The target is a DUF1064 domain-containing protein from Planctomycetia.

Target sequence: MNATEKRFEQNVLWTLKAAGEVKSWRYEAVKFRLANNTFYTPDFMVNRADGLVEFVDVKGSGGWEQHTRIKIKVCAEQYPEFVFAGYTEARGSRNRGEFNREEF

Starting nanobody, numbered sequentially along the chain: QVQLQESGGGLVQAGGSLRLSCAASGSDFSFDPMGWYRQAPGKQREFVAISNPSGTYYAGSVKGRFTISRDNAKNTVYLQMNSLEPEDTAVYYCNVVADFKQYWGQGTQVTVSA

Computed backbone of the complex, before any changes:
């Protein structure tokens, strides 16, 4: 788990659990096969309080690599029973630890 | 050494207001969750509010009545408590989550009389 993922766990997941919006989570719990020799491992599997399972990928302020975004989109289409989201850490040293959510 | 010092507690009549402060020292917590929990006699400690870089979060029982804010230059978090009810009577604890650890203050008593 890298520093950005640790800040996400501390600042987002712990807060949402305290607020009763998240029940639990696991780091890199699931590996999705999208095609022959093509896989996607979300950073977190999140058990939401509303009963939905959300898979999360976390990215620093440098943005998403194009192949990662494509994999998430493909995975979200193949598994409509799950929620797929990406969180990006806000740019700039004053915004460290702030994360913005995008649903796929 | 991280230290958290709460202030602003006291005795107030129902419908009244109080403002709690928590001054942190020993580190800069601008990028970390800071918040408030409370413990009433005979009950478990419960979540009240958290401020982090992404926003603010409230327990359902205090939403609309309490407002958390922070002043990162002073390394301080505040809890404005309005429309207080006897059920809000508790020891209020400041909390910071930093370096994957939780830090707690010693607490400040809030007593709301009917």
């Amino acid at each position: 788990m890298n520093a950005t993922e640790k800040r996400f766990e501390q600042n987002v997941l712990w807060t949402l659990k305290a607020a009763g919006e998240v029940k639990s989570w696991r780091y890199e719990a699931v590996k999705f096969r999208l095609a022959n020799n093509t896989f996607y491992t979300p950073d977190f599997m999140v058990n939401r309080a509303d009963g939905l399972v959300e898979f999360v990928d976390v990215k620093g302020s440098g943005g998403w690599e194009q192949h990662t975004r494509i994999k998430i989109k493909v995975c979200a289409e193949q598994y409509p029973e799950f929620v797929f989201a990406g969180y990006t850490e806000a740019r700039g040293s004053r915004n460290r630890g702030e994360f913005n959510r995008e649903e796929f | 050494q991280v230290q958290l010092q709460e202030s602003g507690g006291g005795l107030v009549q129902a419908g009244g207001s109080l403002r709690l402060s928590c001054a942190a020292s020993g580190s800069d917590f601008s990028f970390d969750p800071m918040g408030w929990y409370r413990q009433a006699p005979g009950k478990q400690r419960e979540f009240v509010a958290i401020s982090n870089p992404s926003g603010t979060y409230y327990a359902g029982s205090v939403k609309g009545r309490f407002t958390i804010s922070r002043d990162n230059a002073k390394n301080t978090v505040y809890l404005q408590m309005n429309s207080l009810e006897p059920e809000d009577t508790a020891v209020y604890y400041c909390n910071v989550v930093a370096d994957f650890k939780q830090y707690w203050g010693q607490g400040t008593q809030v007593t709301v009389s009917a």

Every structure, and every gain or loss described here, is a computational estimate rather than a measurement.

## Round 1

Binder P33 (CDR1) packs against target Q10 and N11, while S54 (CDR2) hydrogen-bonds to the target's F99 backbone. How do P33->H and S54->T alter the interaction?

Prediction: It is greatly diminished, and the starting design stays the running best. No reliable pose emerges. Histidine may be too bulky against the target helix, but the mutations cannot be judged separately.

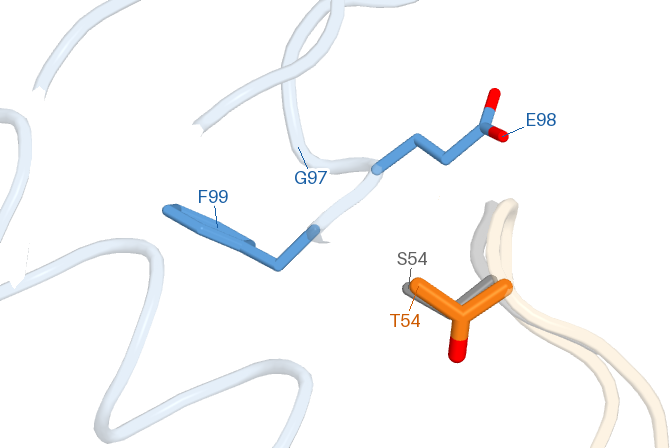
S54->T laid onto the earlier pose near target G97, E98 and F99, with the old side chain gray, the new orange and target residues blue. Throughout, dashed lines are the polar contacts of just the one model drawn; the text follows the consensus of the predictions, so the two can differ.

## Round 2

Binder P53 (CDR2) rests on target loop residues G97 and E98, and S54 bonds to the target's F99 backbone. What do P53->N and S54->T mean for target engagement?

Prediction: Probably much weaker engagement, so both are dropped. The binder cannot be placed with confidence. Losing the rigid proline may loosen CDR2, though threonine could also contribute.

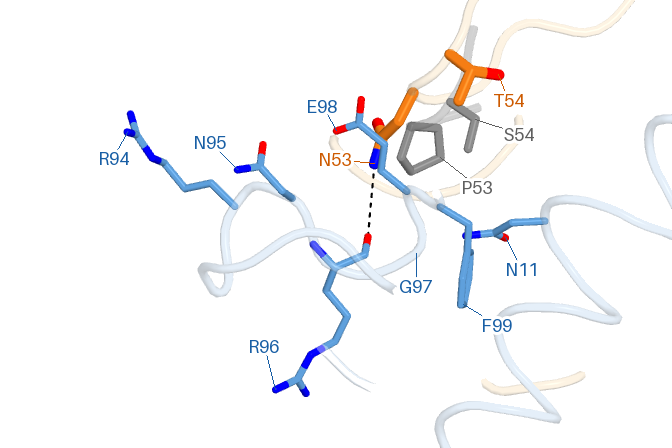
P53->N and S54->T beside target N11 and R94 through F99.

## Round 3

Binder N52 (CDR2) hydrogen-bonds to target T15 and the N11 backbone, while D99 (CDR3) grazes target Q10. Would one expect N52->S with D99->N to bind less well than the running best?

Prediction: No, better binding is anticipated, and both mutations carry forward. S52 keeps the N11 bond and packs on T15, and N99 makes a backbone hydrogen bond with Q10. Binder P53, S54 and Y57 also reach target N11, G97 and A19, respectively. The smaller serine may let CDR2 settle closer, although either mutation could be responsible.

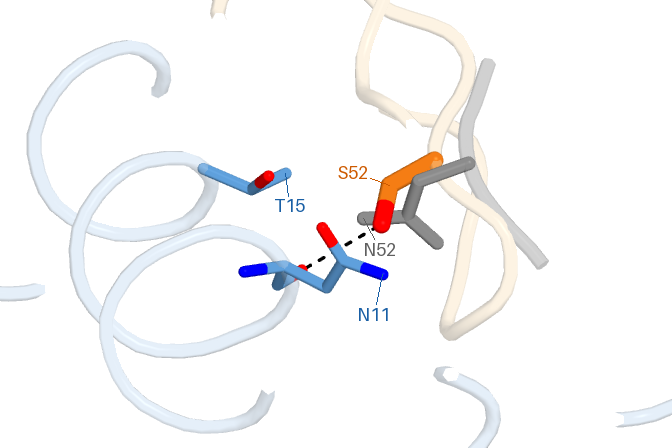
N52->S beside target N11 and T15.

## Round 4

Binder S54 bonds to the backbone of target G97 and F99. In CDR3, N95 has no lasting contact and N99 has a backbone bond with target Q10. Should S54->G, N95->K and N99->G be avoided?

Prediction: As a set, yes; computed binding drops sharply, and they are discarded. No dependable pose remains to explain why. Glycine removes the hydroxyl at 54, and the long, charged lysine might disturb the base of CDR3.

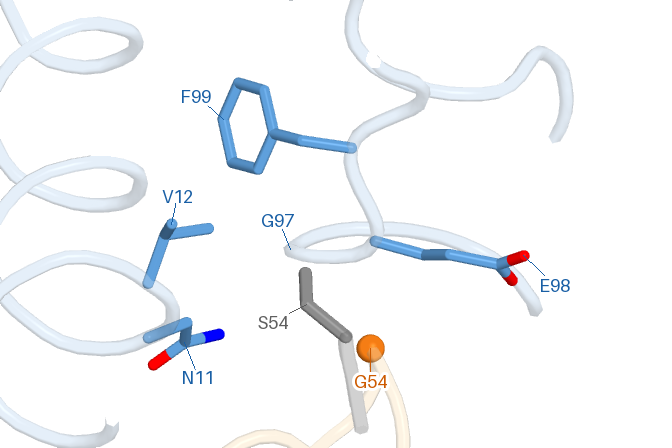
S54->G laid onto the earlier pose near target N11, V12, G97, E98 and F99.

## Round 5

In binder CDR3, V97 packs on target W14, A98 skims Q10 and F100 packs on K6. Tighter or looser binding after V97->R, A98->D and F100->N?

Prediction: Tighter in the model, making this the running best. R97 packs on target W14 and Q10, with a backbone bond to Q10, while D98 still only skims Q10. N100 hydrogen-bonds to target E9 and W14 and makes a backbone bond with Q10, although binder Q102 leaves W14. This largely polar helix face may suit polar partners, but no mutation earns the credit alone.

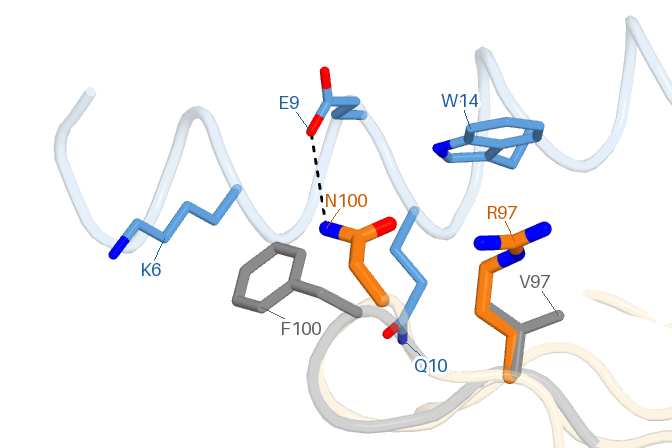
F100->N and V97->R with target K6, E9, Q10 and W14.

## Round 6

Binder D32 (CDR1) hydrogen-bonds to target Q10, and N99 has a backbone bond with the same residue. Do D32->N and N99->H push affinity up or down?

Prediction: Up, by the calculation, and both join the running best. H99 keeps the backbone bond and packs on target K6. N32 only brushes Q10 and N11, but binder F31 gains a backbone bond with Q10. Binder R97 loses Q10, and N100 loses E9. The histidine ring lying along K6 may help offset these losses.

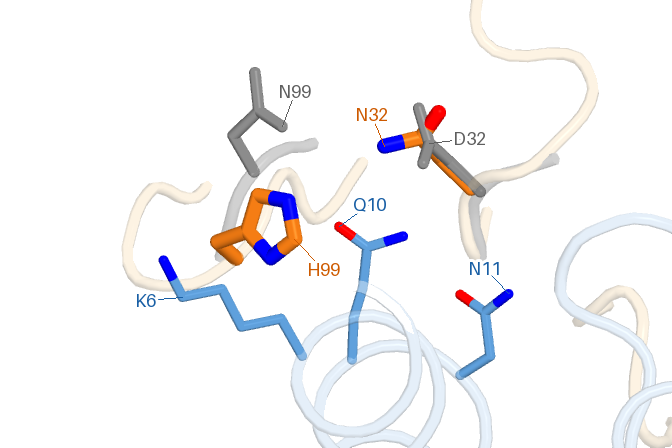
N99->H and D32->N with target K6, Q10 and N11.

## Round 7

Binder F31 (CDR1) packs on target R96 and makes backbone bonds with Q10 and N11. S52 bonds to the target's N11 backbone and packs on T15. How do F31->L and S52->D affect the interaction?

Prediction: It is greatly diminished, so neither is kept. The binder adopts a different pose, with L31 lacking a stable contact and D52 just grazing target K6 and Q10. Aspartate cannot donate a hydrogen bond to a backbone carbonyl, which may help explain the shift.

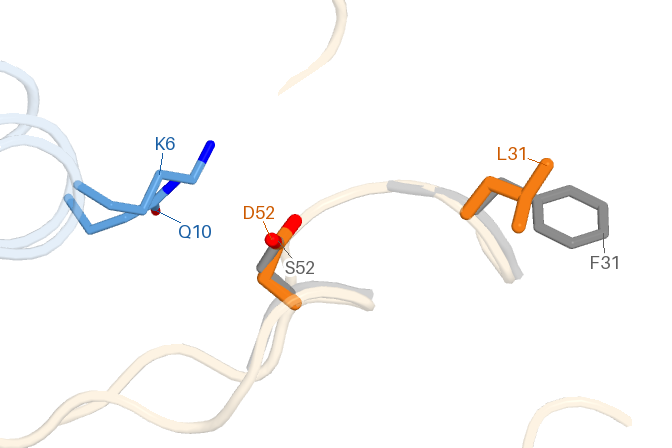
F31->L and S52->D near target K6 and Q10, with the old binder laid onto the new pose.

## Round 8

Binder F31 touches target Q10, N11 and R96, and S54 bonds to the backbone of target G97 and F99. What follows for engagement from F31->L and S54->G?

Prediction: Probably weaker engagement; the running best stands. L31 retains R96 and N11 but loses the Q10 bond. G54 merely brushes target E98, though binder S52 gains a bond to T15. The missing hydroxyl plausibly weakens the hold on the loop. Since leucine can reach R96 here, aspartate looks the likelier cause of round 7's shift.

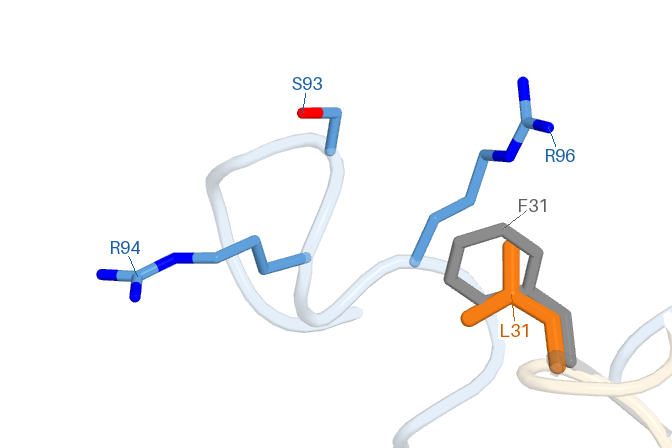
F31->L beside target S93, R94 and R96.

## Round 9

Binder P33 sits against target Q10 and N11, and R97 against W14. Would one anticipate poorer binding from P33->I with R97->Q?

Prediction: Yes, far weaker binding is anticipated, and the pair is set aside. There is no trustworthy pose, as in round 1, which also replaces P33. Proline's compact ring may be needed here, though neither round isolates it.

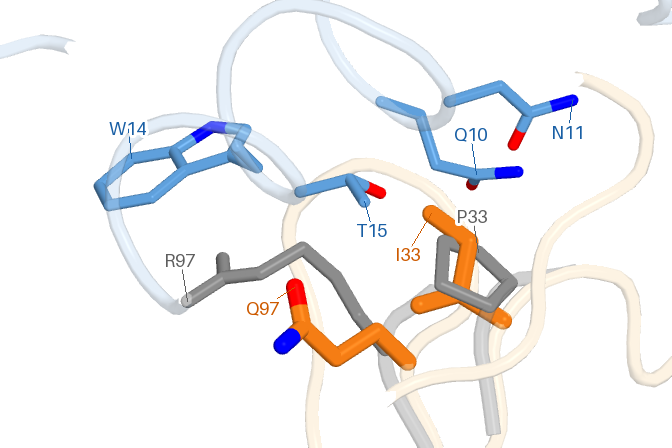
P33->I and R97->Q laid onto the earlier pose near target Q10, N11, W14 and T15.

## Round 10

Binder R97 packs on target W14, while H99 packs on K6 and has a backbone bond with Q10. Should one steer clear of restoring the starting residues through R97->V and H99->D?

Prediction: Yes, modelled binding drops, so R97 and H99 stay. V97 still touches W14 and D99 keeps the backbone bond, but the K6 packing disappears, as does binder F31's bond with Q10. Added contacts, from binder S52 to T15 and from N100 and Q102 to W14, apparently do not compensate.

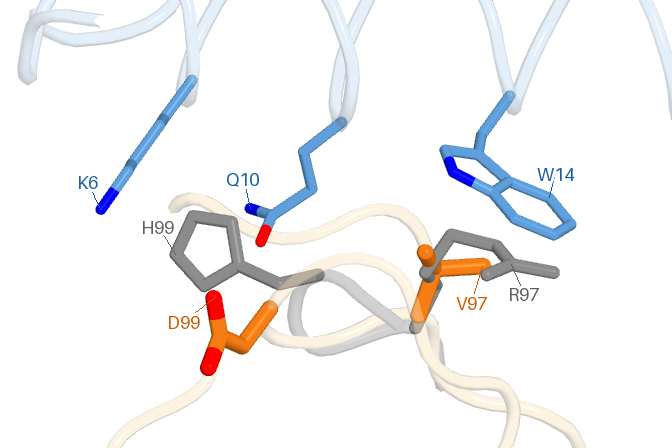
H99->D and R97->V with target K6, Q10 and W14.

## Round 11

Binder F31 contacts target Q10, N11 and R96; R97 contacts W14; and H99 contacts K6 and Q10. Tighter or looser after F31->N, R97->V and H99->D?

Prediction: Looser in the model, and none is retained. N31 keeps only the N11 backbone bond, V97 holds W14, and D99 holds Q10 but not K6. Binder S54 loses target G97, while S52 bonds to T15 and N100 to E9. Asparagine seems too small to cover R96, but the other mutations already lower predicted binding without it.

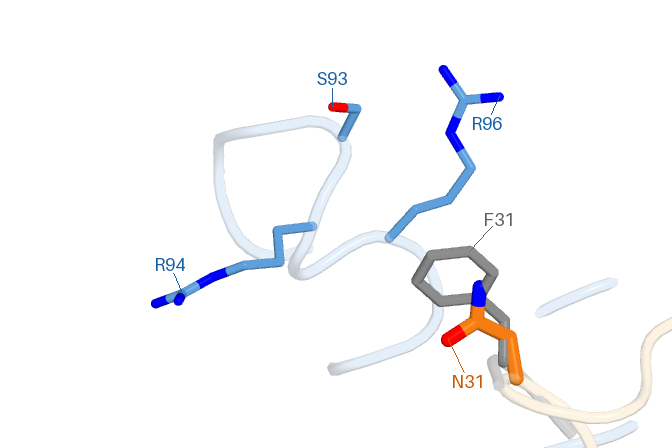
F31->N beside target S93, R94 and R96.

## Round 12

In binder CDR2, I50 and S52 both pack on target T15, and S52 also bonds to the N11 backbone. Which way do I50->H and S52->Q move affinity?

Prediction: Steeply down, by the calculation, leaving the running best unchanged. No convincing pose is found. A polar ring and a longer side chain may together crowd the helix around T15.

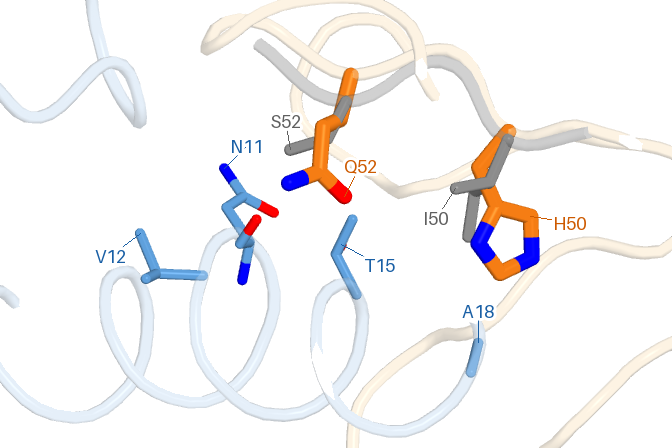
I50->H and S52->Q laid onto the earlier pose near target N11, V12, T15 and A18.

## Round 13

Binder P53 packs on target N11 and G97, while H99 contacts K6 and Q10. What do P53->G and H99->G do to the interaction?

Prediction: It is diminished, and both are dropped. G53 makes only glancing contacts, and G99 keeps the Q10 backbone bond without the K6 packing. Binder S54 trades target G97 and F99 for N11 and V12, and S52 bonds to T15. A more flexible CDR2 may be slipping off the target loop.

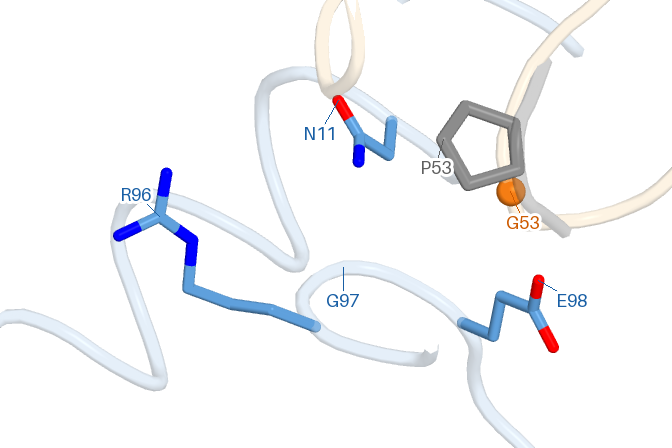
P53->G near target N11, R96, G97 and E98.

## Round 14

Binder F31 touches target Q10, N11 and R96, and S52 touches N11 and T15. What is the consequence of F31->V and S52->G for engagement?

Prediction: Probably much weaker engagement, so neither carries forward. V31 preserves the backbone bonds but loses R96, and G52 holds no persistent contact. Position 52 seems to need a small hydrogen-bond donor, though the shorter residue at 31 may share the blame.

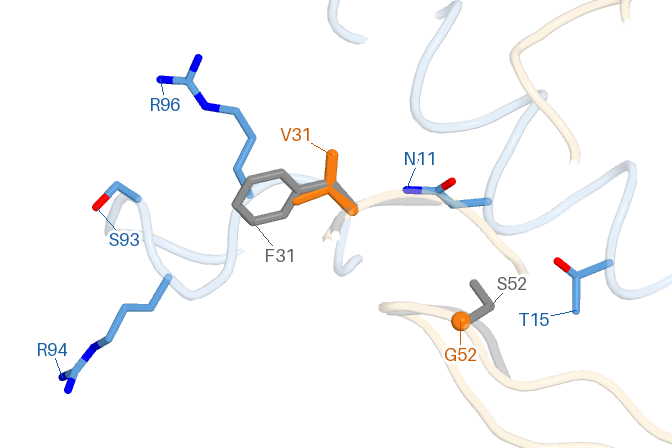
F31->V and S52->G with target N11, T15, S93, R94 and R96.

## Round 15

Binder P53 packs on target N11 and G97, and S54 bonds to the backbone of G97 and F99. Should P53->L with S54->T bind less well than the running best?

Prediction: Yes, weaker binding is anticipated, and the pair is discarded. L53 packs on target R96 and E98 instead, and T54 exchanges its loop bonds for packing on V12. Binder S52 gains a bond to T15, while F31 loses Q10. The extra bulk may push the hydroxyl at 54 out of alignment.

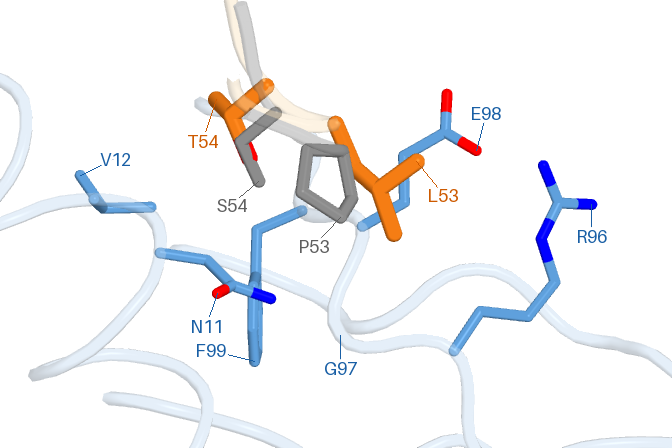
S54->T and P53->L with target N11, V12 and R96 through F99.

## Round 16

Binder F31 contacts target Q10, N11 and R96, T56 (CDR2) has no regular partner, and H99 contacts K6 and Q10. Are F31->N, T56->N and H99->D best avoided?

Prediction: Together, yes; computed binding falls, and the running best holds. N31 retains only N11, N56 finds no stable partner, D99 retains only Q10, and binder S54 loses target G97. Even with binder R97 present, giving up the packing on R96 and K6 appears costly.

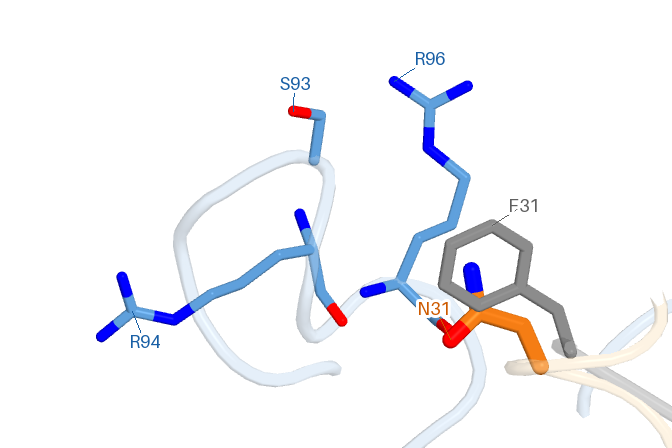
F31->N near target S93, R94 and R96.

## What the target wants

The overall best comes from round 6 and carries D32->N, N52->S, V97->R, A98->D, D99->H and F100->N relative to the start. It is predicted to bind far better, with a confidently modelled interface.

Final sequence: QVQLQESGGGLVQAGGSLRLSCAASGSDFSFNPMGWYRQAPGKQREFVAISSPSGTYYAGSVKGRFTISRDNAKNTVYLQMNSLEPEDTAVYYCNVRDHNKQYWGQGTQVTVSA

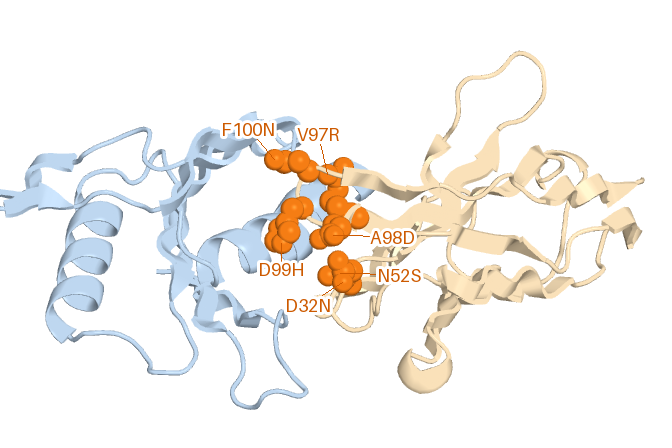
The final complex, with the target pale blue, the binder pale orange and side chains differing from the start as orange spheres.

The predictions favor a binder that lies along the target helix from K6 to A19 while holding the loop around R96 to F99. In CDR1, they favor aromatic F31 against target R96 and compact P33 against Q10 and N11. CDR2 does best with hydrophobic I50 on target T15, a small hydrogen-bond donor at 52, rigid P53, and S54's hydroxyl on the loop backbone. Binder Y57 and framework F47 supply aromatic packing toward target A19. In CDR3, the favored pairing is R97 on target W14 and H99 on K6.

The predictions disfavor smaller residues at binder position 31, bulk at 33, aspartate, glutamine or glycine at 52, replacing P53 or S54, and aspartate or glycine at 99. Every round changes several residues, so these preferences are inferred from combinations.